# Editing a minibinder against a DUF302 protein

The starting design was a helical minibinder of 79 residues, modelled with three helices and nearby loops resting against its target, a DUF302 domain-containing protein from Bacteroidota. Every structure and every verdict on binding here was computed, and none was measured.

Target sequence: MKTLILGLIFTFSVIGATAQEATEYYMSKTVNQSFEETTVLVKDALKKQGFGVITEIEMDEKLKEKIPDADIKPYRILGVCNPGYAYETIKVEENIGLFLPCKVLIKQIDANNTEVVMVNPSVLMGMLGNDSLTDVAAKVTKRFKKALADI

Starting binder sequence: NDAKIRQIGRLLYQFMDAMDNDDSATAERAAEQAGALMRELFGPLDTFYSVAMAMSSEEQAIFLEGFDEMKAFIEAAQQ

Predicted structure:
Amino acid sequence: MKTLILGLIFTFSVIGATAQEATEYYMSKTVNQSFEETTVLVKDALKKQGFGVITEIEMDEKLKEKIPDADIKPYRILGVCNPGYAYETIKVEENIGLFLPCKVLIKQIDANNTEVVMVNPSVLMGMLGNDSLTDVAAKVTKRFKKALADI
Amino acid sequence: NDAKIRQIGRLLYQFMDAMDNDDSATAERAAEQAGALMRELFGPLDTFYSVAMAMSSEEQAIFLEGFDEMKAFIEAAQQ
């Protein structure tokens, strides 16, 4: 009696593991840390890049205030700013304030995994069609990429 | 203290320029020097933004003069 075990080999194609952020309006990373630990790491990484948190919204808590049974995991919105880059952009685009402060999201996946999402300033500010923003937007994008790499 | 506030502005631009050029040694020195002045003048505030917002309007103008002076200095040196 020969028992044939048909093994289903499920090959995951690791497509796009290295290039998720190329044209997206955001850049993201999932870290193997709690939501609370990740929040501290993100703030510290941004501070090292010259960005302070100026707005912090606990969106899950705010929604639950109005909808107590809302099924939402911890979800935090950070508004972050460097006054030098803000000053440089305002000088060439007075309406840039519609896009400032730059936003960073912290989203719990589960108890030990947290997703961090940062806006891509080059994509977002590029929507304004103001070529004077291109260089500053690229510099801020580089700052955010370095902060994301550091967590 | 106007002179120290102006220096914080200079150090902000120096920090930004150093970061833009991947000069981590200069960026770290600028951040350390700015941090010392910020701690002296503004206590527990420890980001450029939080310190800039704690400044009066007159102090913010001096801070931005320092920023613009350092920008002009660095741009002239690159010619």
């Amino acid at each position: 009696m020969k028992t044939l075990i048909l093994g289903l080999i499920f090959t995951f194609s690791v497509i796009g593991a290295t290039a998720q952020e190329a044209t997206e309006y955001y850049m993201s990373k999932t870290v193997n840390q709690s939501f609370e630990e990740t929040t501290v790491l993100v703030k510290d990484a941004l501070k090292k890049q010259g960005f302070g948190v100026i707005t912090e919204i606990e969106m899950d808590e705010k929604l639950k205030e109005k909808i107590p049974d809302a099924d939402i995991k911890p979800y935090r919105i950070l508004g972050v700013c460097n006054p030098g880059y803000a000053y440089e952009t305002i000088k060439v685009e007075e309406n840039i304030g519609l896009f400032l402060p730059c936003k960073v999201l912290i989203k719990q996946i589960d108890a030990n995994n947290t997703e961090v999402v940062m806006v891509n300033p080059s994509v977002l500010m590029g929507m304004l069609g103001n070529d004077s923003l291109t260089d500053v937007a690229a510099k801020v994008t580089k700052r955010f990429k370095k902060a994301l790499a550091d967590i | 203290n106007d002179a120290k506030i102006r220096q914080i502005g200079r150090l902000l631009y120096q920090f930004m320029d150093a970061m833009d050029n991947d000069d981590s040694a200069t960026a770290e020195r600028a951040a350390e020097q700015a941090g010392a002045l910020m701690r002296e003048l503004f206590g527990p505030l420890d980001t450029f933004y939080s310190v800039a917002m704690a400044m009066s309007s007159e102090e913010q103008a001096i801070f931005l003069e320092g920023f613009d002076e350092m920008k002009a200095f660095i741009e002239a040196a690159q010619q």

The binder's first helix laid Leu12, Phe15, Met16 and Met19 against the target, while its Asp20 and Asp22 paired with target lysines. Its third helix covered target Ile54, Cys81 and Pro83, and its fourth faced target Tyr87 and Glu88. Each variant was made by editing the incumbent, the best binder so far, and was compared with it.

1. Met19Trp and Asp68Leu changed two helices at once. Met19 had touched target Gln49 and Arg143, and Asp68 had hydrogen-bonded to target Tyr87. Predicted binding was far weaker. No reliable bound arrangement emerged, so contacts could not show whether the added bulk or the lost polar group was responsible.

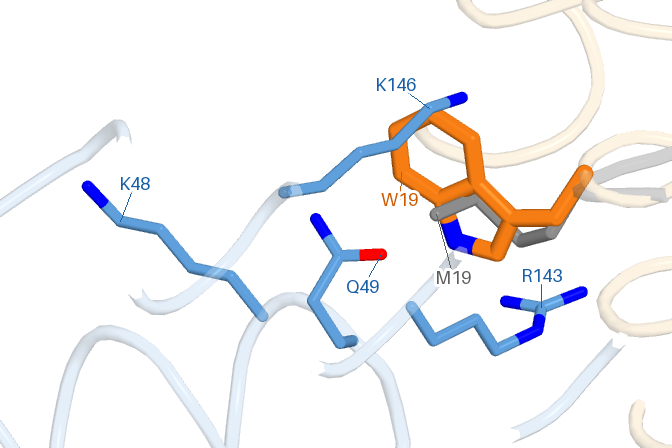
Met19Trp near target Gln49 and Arg143, with the old side chain in gray, the new one in orange and target residues in blue. Throughout, dashed lines are the polar contacts of just the one model drawn; the text goes by what most predictions agree on, which may be fewer bonds.

2. Met16Asn put a short amide in place of a first-helix methionine that lay against target Gly84 and Tyr85. The modelled interaction was about the same, and the edit was not kept. Asn16 still touched target Tyr85 and hydrogen-bonded to target Asn82, while binder Asp20 gained a salt bridge to target Arg143. The polar gains may have offset the lost packing.

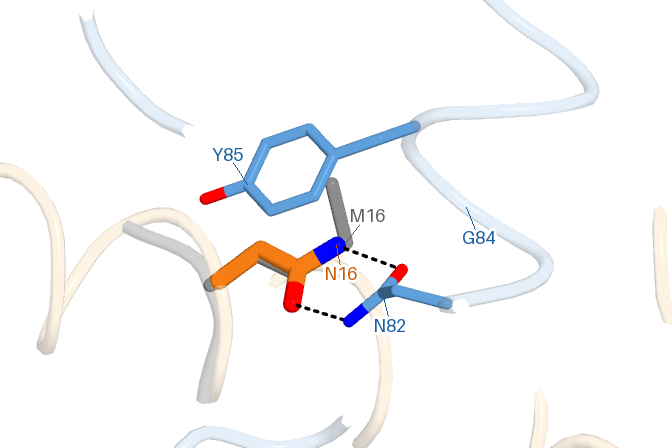
Met16Asn beside target Asn82, Gly84 and Tyr85.

3. Leu64Ile and Asp68Leu altered two fourth-helix residues that both touched target Tyr87. This variant underperformed by a wide margin in silico. It could not be placed on the target with confidence, so disruption around that tyrosine was only a guess.

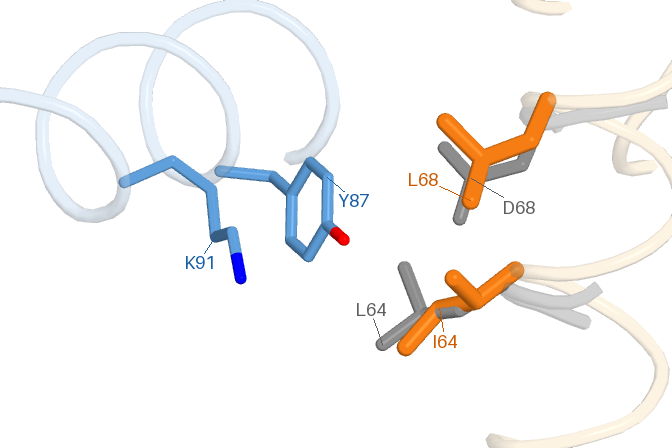
Leu64Ile and Asp68Leu with target Tyr87 and Lys91.

4. Tyr49Gln replaced a third-helix ring lying on target Ile54, Cys81 and Pro83, and Phe67Tyr added a hydroxyl to a fourth-helix ring against target Gly84, Tyr87 and Glu88. Predicted binding was stronger, and the pair became the incumbent. Both positions kept their partners, and Tyr67 added a hydrogen bond to target Glu88. Binder Ala52 and Phe63 now reached target Pro83, and binder Met53 reached target Ile54. The new bond, closer seating of the helices, or both could explain the gain.

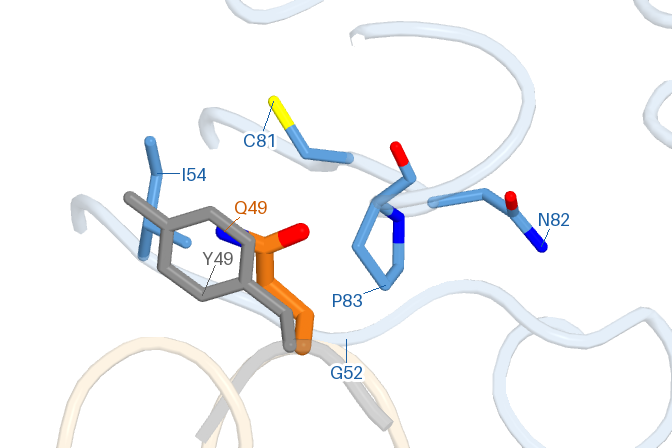
Tyr49Gln among target Ile54, Cys81 and Pro83.

5. Asp46Thr changed a loop residue salt-bridged to target Lys47, while Leu64Ala shortened a side chain resting on target Tyr87. The modelled interaction got much weaker. Thr46 made no lasting contact, Ala64 only grazed the tyrosine, and binder Phe63 left target Pro83. Losses of charge pairing and nonpolar packing may have added up.

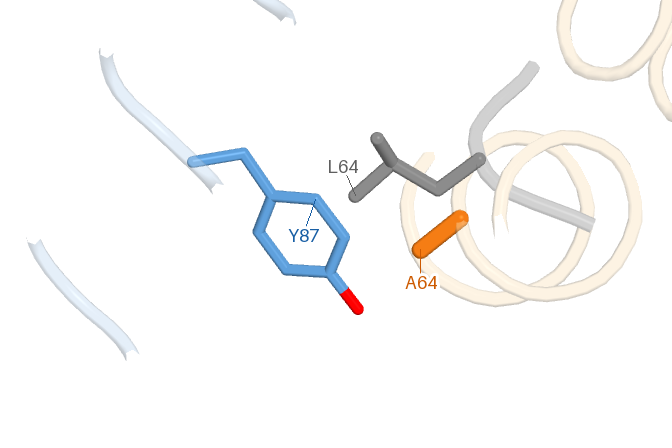
Leu64Ala next to target Tyr87.

6. Met16Ile and Asp20Ala edited two first-helix neighbours of target Tyr85. Met16 had leaned on that ring, and Asp20 had hydrogen-bonded to it while pairing with target Lys139. Together they were expected to hurt greatly. No dependable complex was predicted, which left the cause open, although alanine can make neither of the aspartate's polar contacts.

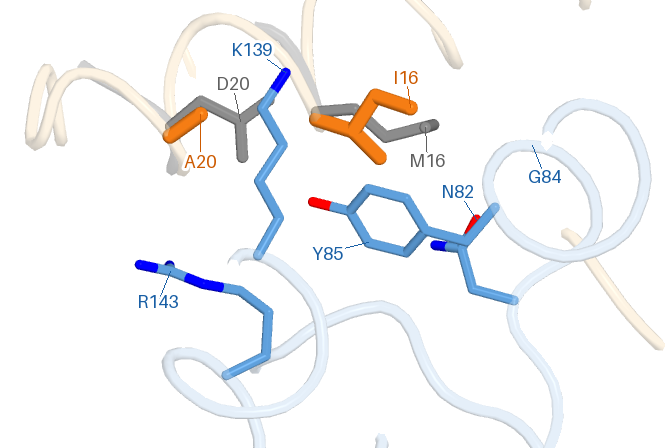
Met16Ile and Asp20Ala with target Tyr85, Lys139 and Arg143.

7. Leu12Ile and Leu64Asp replaced leucines that sat on target Pro83 and Tyr87, respectively. Predicted binding was much weaker. The binder's placement was too uncertain to interpret, though putting a charge where leucine had covered a ring could plausibly be costly.

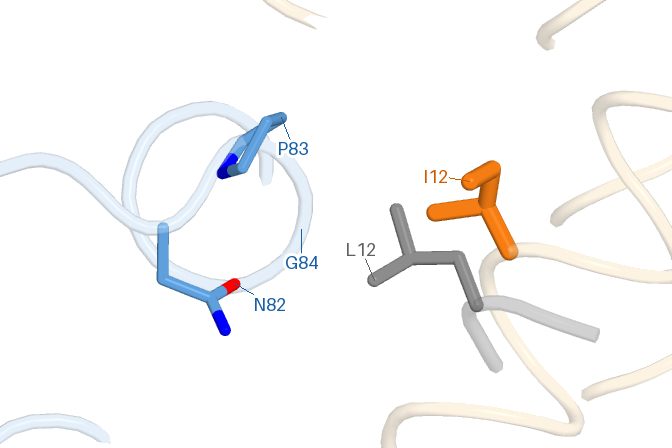
Leu12Ile near target Asn82, Pro83 and Gly84.

8. Met16Leu changed the residue over target Gly84 and Tyr85, and Asp68Leu replaced the hydrogen-bond partner of target Tyr87. In silico, the variant underperformed badly. Leu16 touched target Asn82 and Tyr85. Leu68 stayed against target Tyr87 without the bond, and binder Tyr67 lost contact with that ring. All three variants carrying Asp68Leu had fallen far behind, which cast suspicion on it without isolating it.

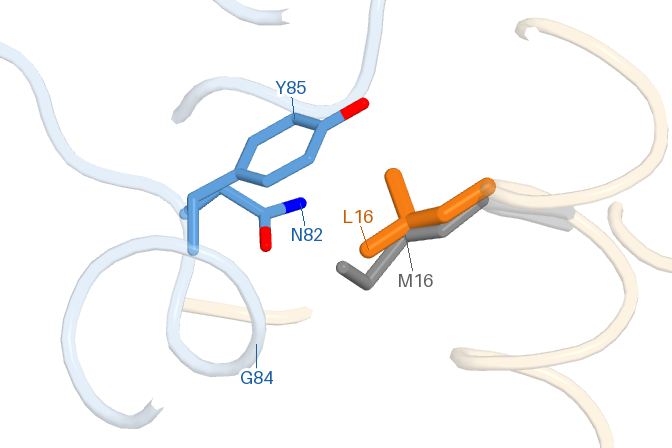
Met16Leu alongside target Asn82, Gly84 and Tyr85.

9. Asp68Ser shortened the residue bonded to target Tyr87, and Lys71Arg swapped the fourth-helix base paired with target Glu88. The modelled interaction weakened. Arg71 preserved the salt bridge and remained near the like charge of target Lys91, whereas Ser68 had no stable contact. Serine may have been too short to reach the tyrosine.

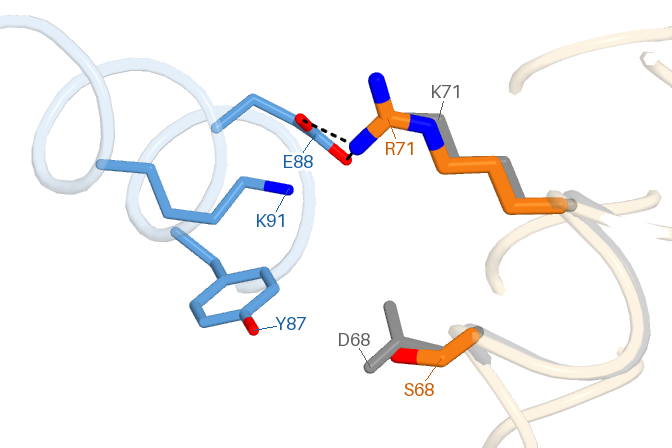
Asp68Ser and Lys71Arg facing target Tyr87, Glu88 and Lys91.

10. Met16Ile and Met19Glu replaced one methionine on target Gly84 and Tyr85 and another on target Gln49 and Arg143. Predicted binding was far weaker. Ile16 kept the same partners, while Glu19 held target Arg143 but lost target Gln49. Branching within the helix or a partly buried charge might have been costly, but the modest contact changes did not explain so large a drop.

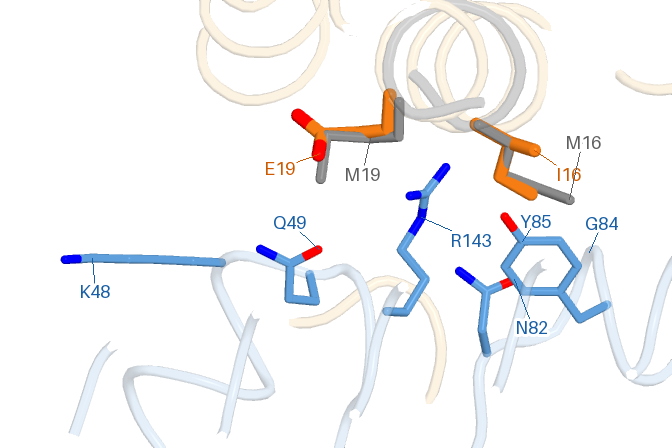
Met16Ile and Met19Glu with target Gln49, Gly84, Tyr85 and Arg143.

11. Met16Asn again replaced the methionine over target Gly84 and Tyr85, now in a binder carrying Gln49 and Tyr67. It outperformed the incumbent in silico and was carried forward. Asn16 touched target Tyr85 and hydrogen-bonded to both Asn82 and Arg143 of the target. Binder Met19 gave up its backbone bond to that arginine, and binder Gln49 left target Ile54. The earlier edits may have seated the helix so that the amide could link two target segments.

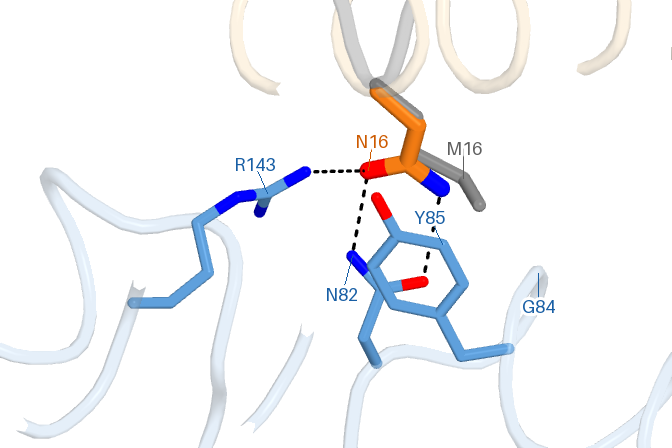
Met16Asn amid target Asn82, Tyr85 and Arg143.

12. Phe15Asn removed a first-helix ring from target Gln49 and Gly50, and Asp46Gln neutralized the partner of target Lys47. The pair was expected to hurt. Neither new residue held a steady contact, and binder Thr47 and Gln49 both left target Gly52, though the latter regained target Ile54. The amides apparently replaced neither the ring's surface nor the acid's charge.

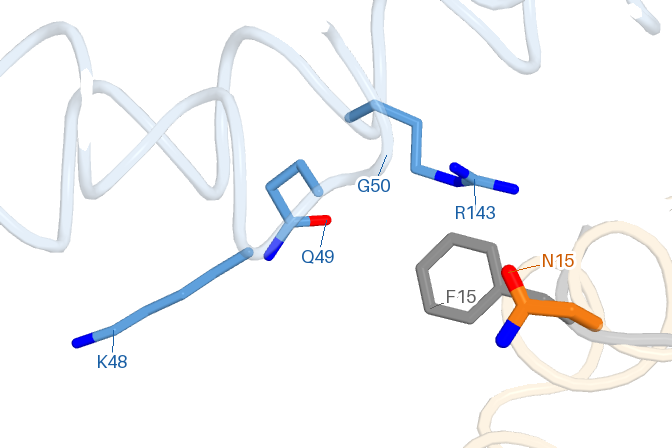
Phe15Asn close to target Gln49 and Gly50.

13. Ala52Phe enlarged a third-helix residue touching target Pro83, while Phe73Glu changed a fourth-helix residue with no regular target contact. The modelled interaction got stronger, and both edits joined the incumbent. Phe52 lay on the same proline, and Glu73 remained off the interface. Aromatic rings often stack well on proline, which offered a likely reason, but an indirect contribution from Glu73 could not be excluded.

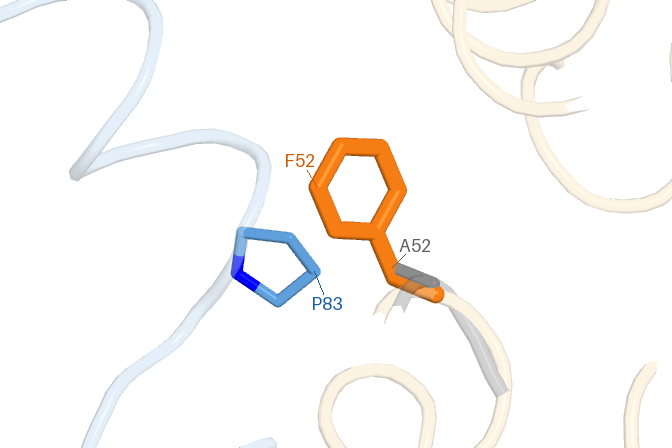
Ala52Phe beside target Pro83.

14. Asp46Glu lengthened the loop acid that leaned on target Lys47 and paired with its charge. Predicted binding was essentially unchanged, so Asp46 stayed. Glu46 kept the salt bridge without the packing, suggesting that charge mattered more than length here.

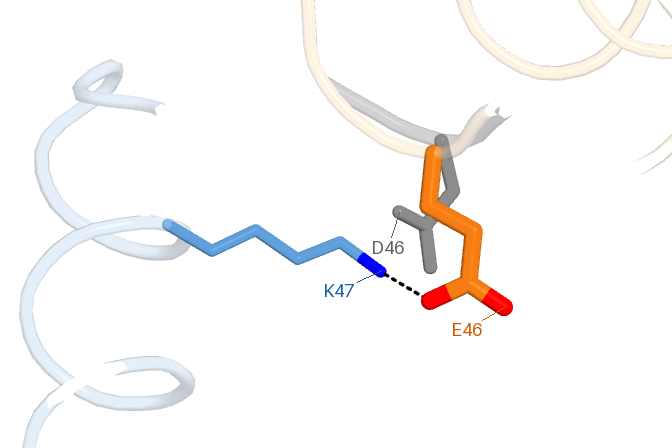
Asp46Glu opposite target Lys47.

15. Phe15Trp enlarged the ring on target Gln49 and Gly50, and Tyr67Glu replaced the one on target Gly84, Tyr87 and Glu88. The variant underperformed heavily in silico. Trp15 kept its partners, but Glu67 lost the tyrosine's packing and hydrogen bond, and several contacts shifted elsewhere. Binder Glu67 and Asp68 both sat near target Glu88, so repulsion among acids probably contributed.

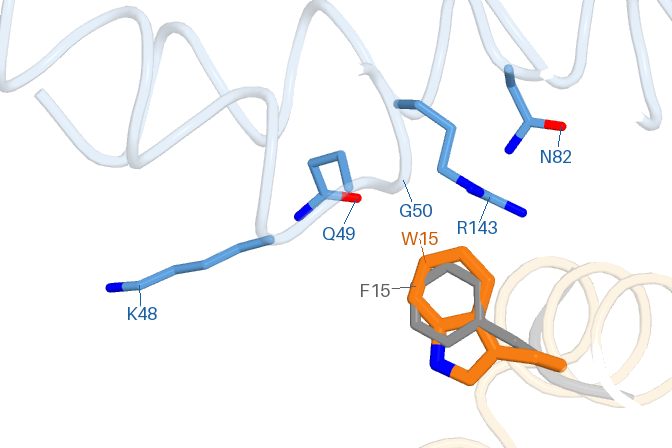
Phe15Trp with target Gln49, Gly50 and Asn82.

16. Asp20Pro removed the acid linked to target Tyr85, Lys139 and Arg143, and Leu64Glu put a charge where leucine met target Tyr87. Weaker binding was predicted. Pro20 retained only packing against the lysine, while Glu64 still touched target Tyr87. Binder Asn16 gained a backbone bond to target Tyr85, and binder Met19 left target Gln49. The missing salt bridges were one likely cost.

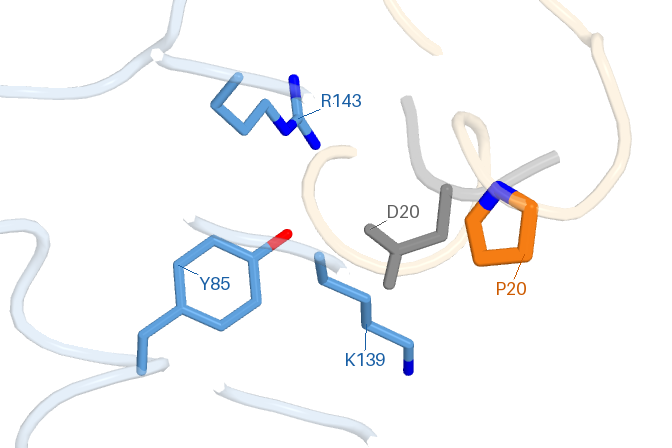
Asp20Pro near target Tyr85, Lys139 and Arg143.

17. Leu12Phe introduced a ring where leucine rested on target Pro83. This single edit was expected to hurt. Phe12 spread across target Asn82, Pro83 and Gly84, but binder Phe48 lost the proline and binder Met53 lost target Ile54. The larger side chain seemed to gain its contacts by crowding out the third helix.

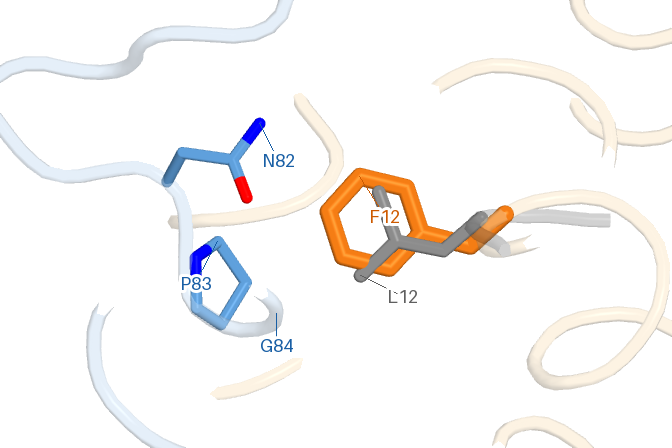
Leu12Phe next to target Asn82, Pro83 and Gly84.

18. Met53Trp changed the third-helix residue on target Ile54, and Asp68Trp replaced an acid bonded to target Tyr87 and, by now, paired with target Lys91. The modelled interaction got weaker. Trp53 found no consistent partner. Trp68 touched target Tyr87, Glu88 and Lys91 without either polar link, and binder Tyr67 slipped off target Tyr87. Extra bulk appeared to be a poor substitute for the original fit.

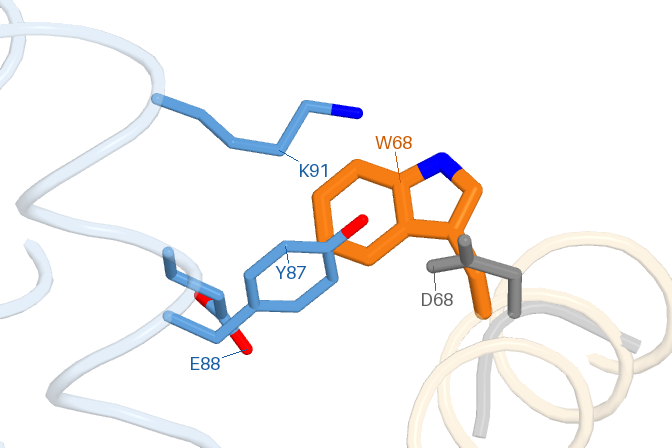
Asp68Trp facing target Tyr87, Glu88 and Lys91.

19. Asp46Leu replaced the acid paired with target Lys47, and Leu64Ala trimmed the leucine on target Tyr87. The combination underperformed in silico. Leu46 made a backbone hydrogen bond to the lysine in place of the salt bridge, and Ala64 still met the tyrosine. The lost charge, the smaller nonpolar surface, or both were probably responsible.

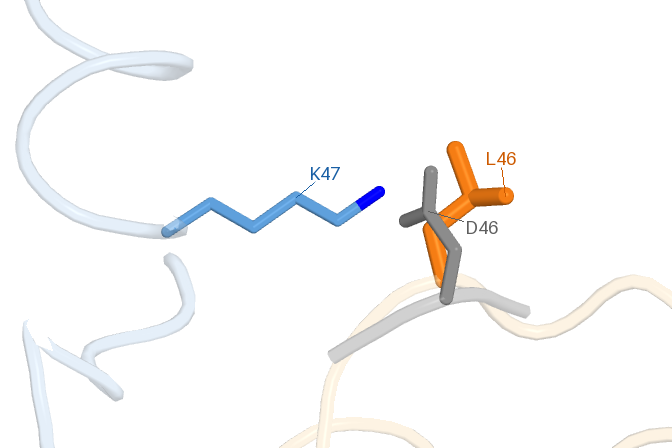
Asp46Leu beside target Lys47.

The best design overall was variant 13, which carried Met16Asn, Tyr49Gln, Ala52Phe, Phe67Tyr and Phe73Glu. Its predicted binding was far stronger than that of the start, and its interface was modelled with confidence.

Final binder sequence: NDAKIRQIGRLLYQFNDAMDNDDSATAERAAEQAGALMRELFGPLDTFQSVFMAMSSEEQAIFLEGYDEMKAEIEAAQQ

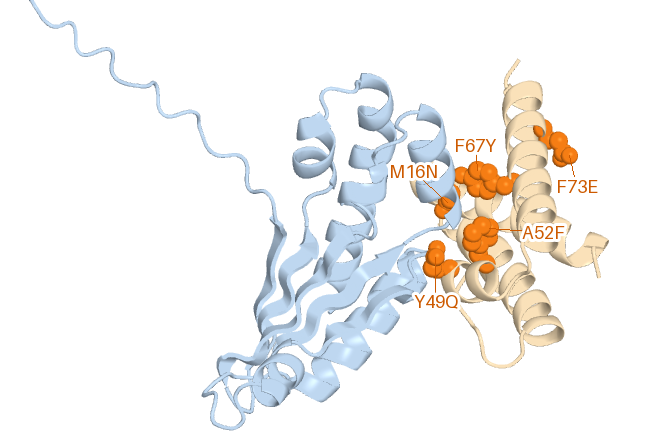
The whole final complex, with the target in pale blue, the binder in pale orange and side chains that differ from the start as orange spheres.

The predictions favored a binder that surrounded target Pro83 with nonpolar side chains, here Leu12, Phe48, Phe52 and Phe63, with binder Gln49 alongside. Around target Tyr87, they favored leucine at binder position 64, a tyrosine at 67 that could also bond to target Glu88, and aspartate at 68. Binder Phe15 and Met19 supplied further packing on target Gln49.

The preferred polar residues had specific partners. A small amide at binder position 16 linked target Asn82 and Arg143 once binder Gln49 and Tyr67 were present. Binder Asp20 and the unedited Asp22 met the target's basic helix from Lys139 to Lys146, and either acid served at binder position 46, opposite target Lys47.

The predictions disfavored phenylalanine at binder position 12, despite its extra contacts. They also went against variants that removed the binder's acids at 20, 46 or 68, replaced its Phe15, Met19 or Leu64, or put an acid at 67, although each of those cautions rested on paired edits.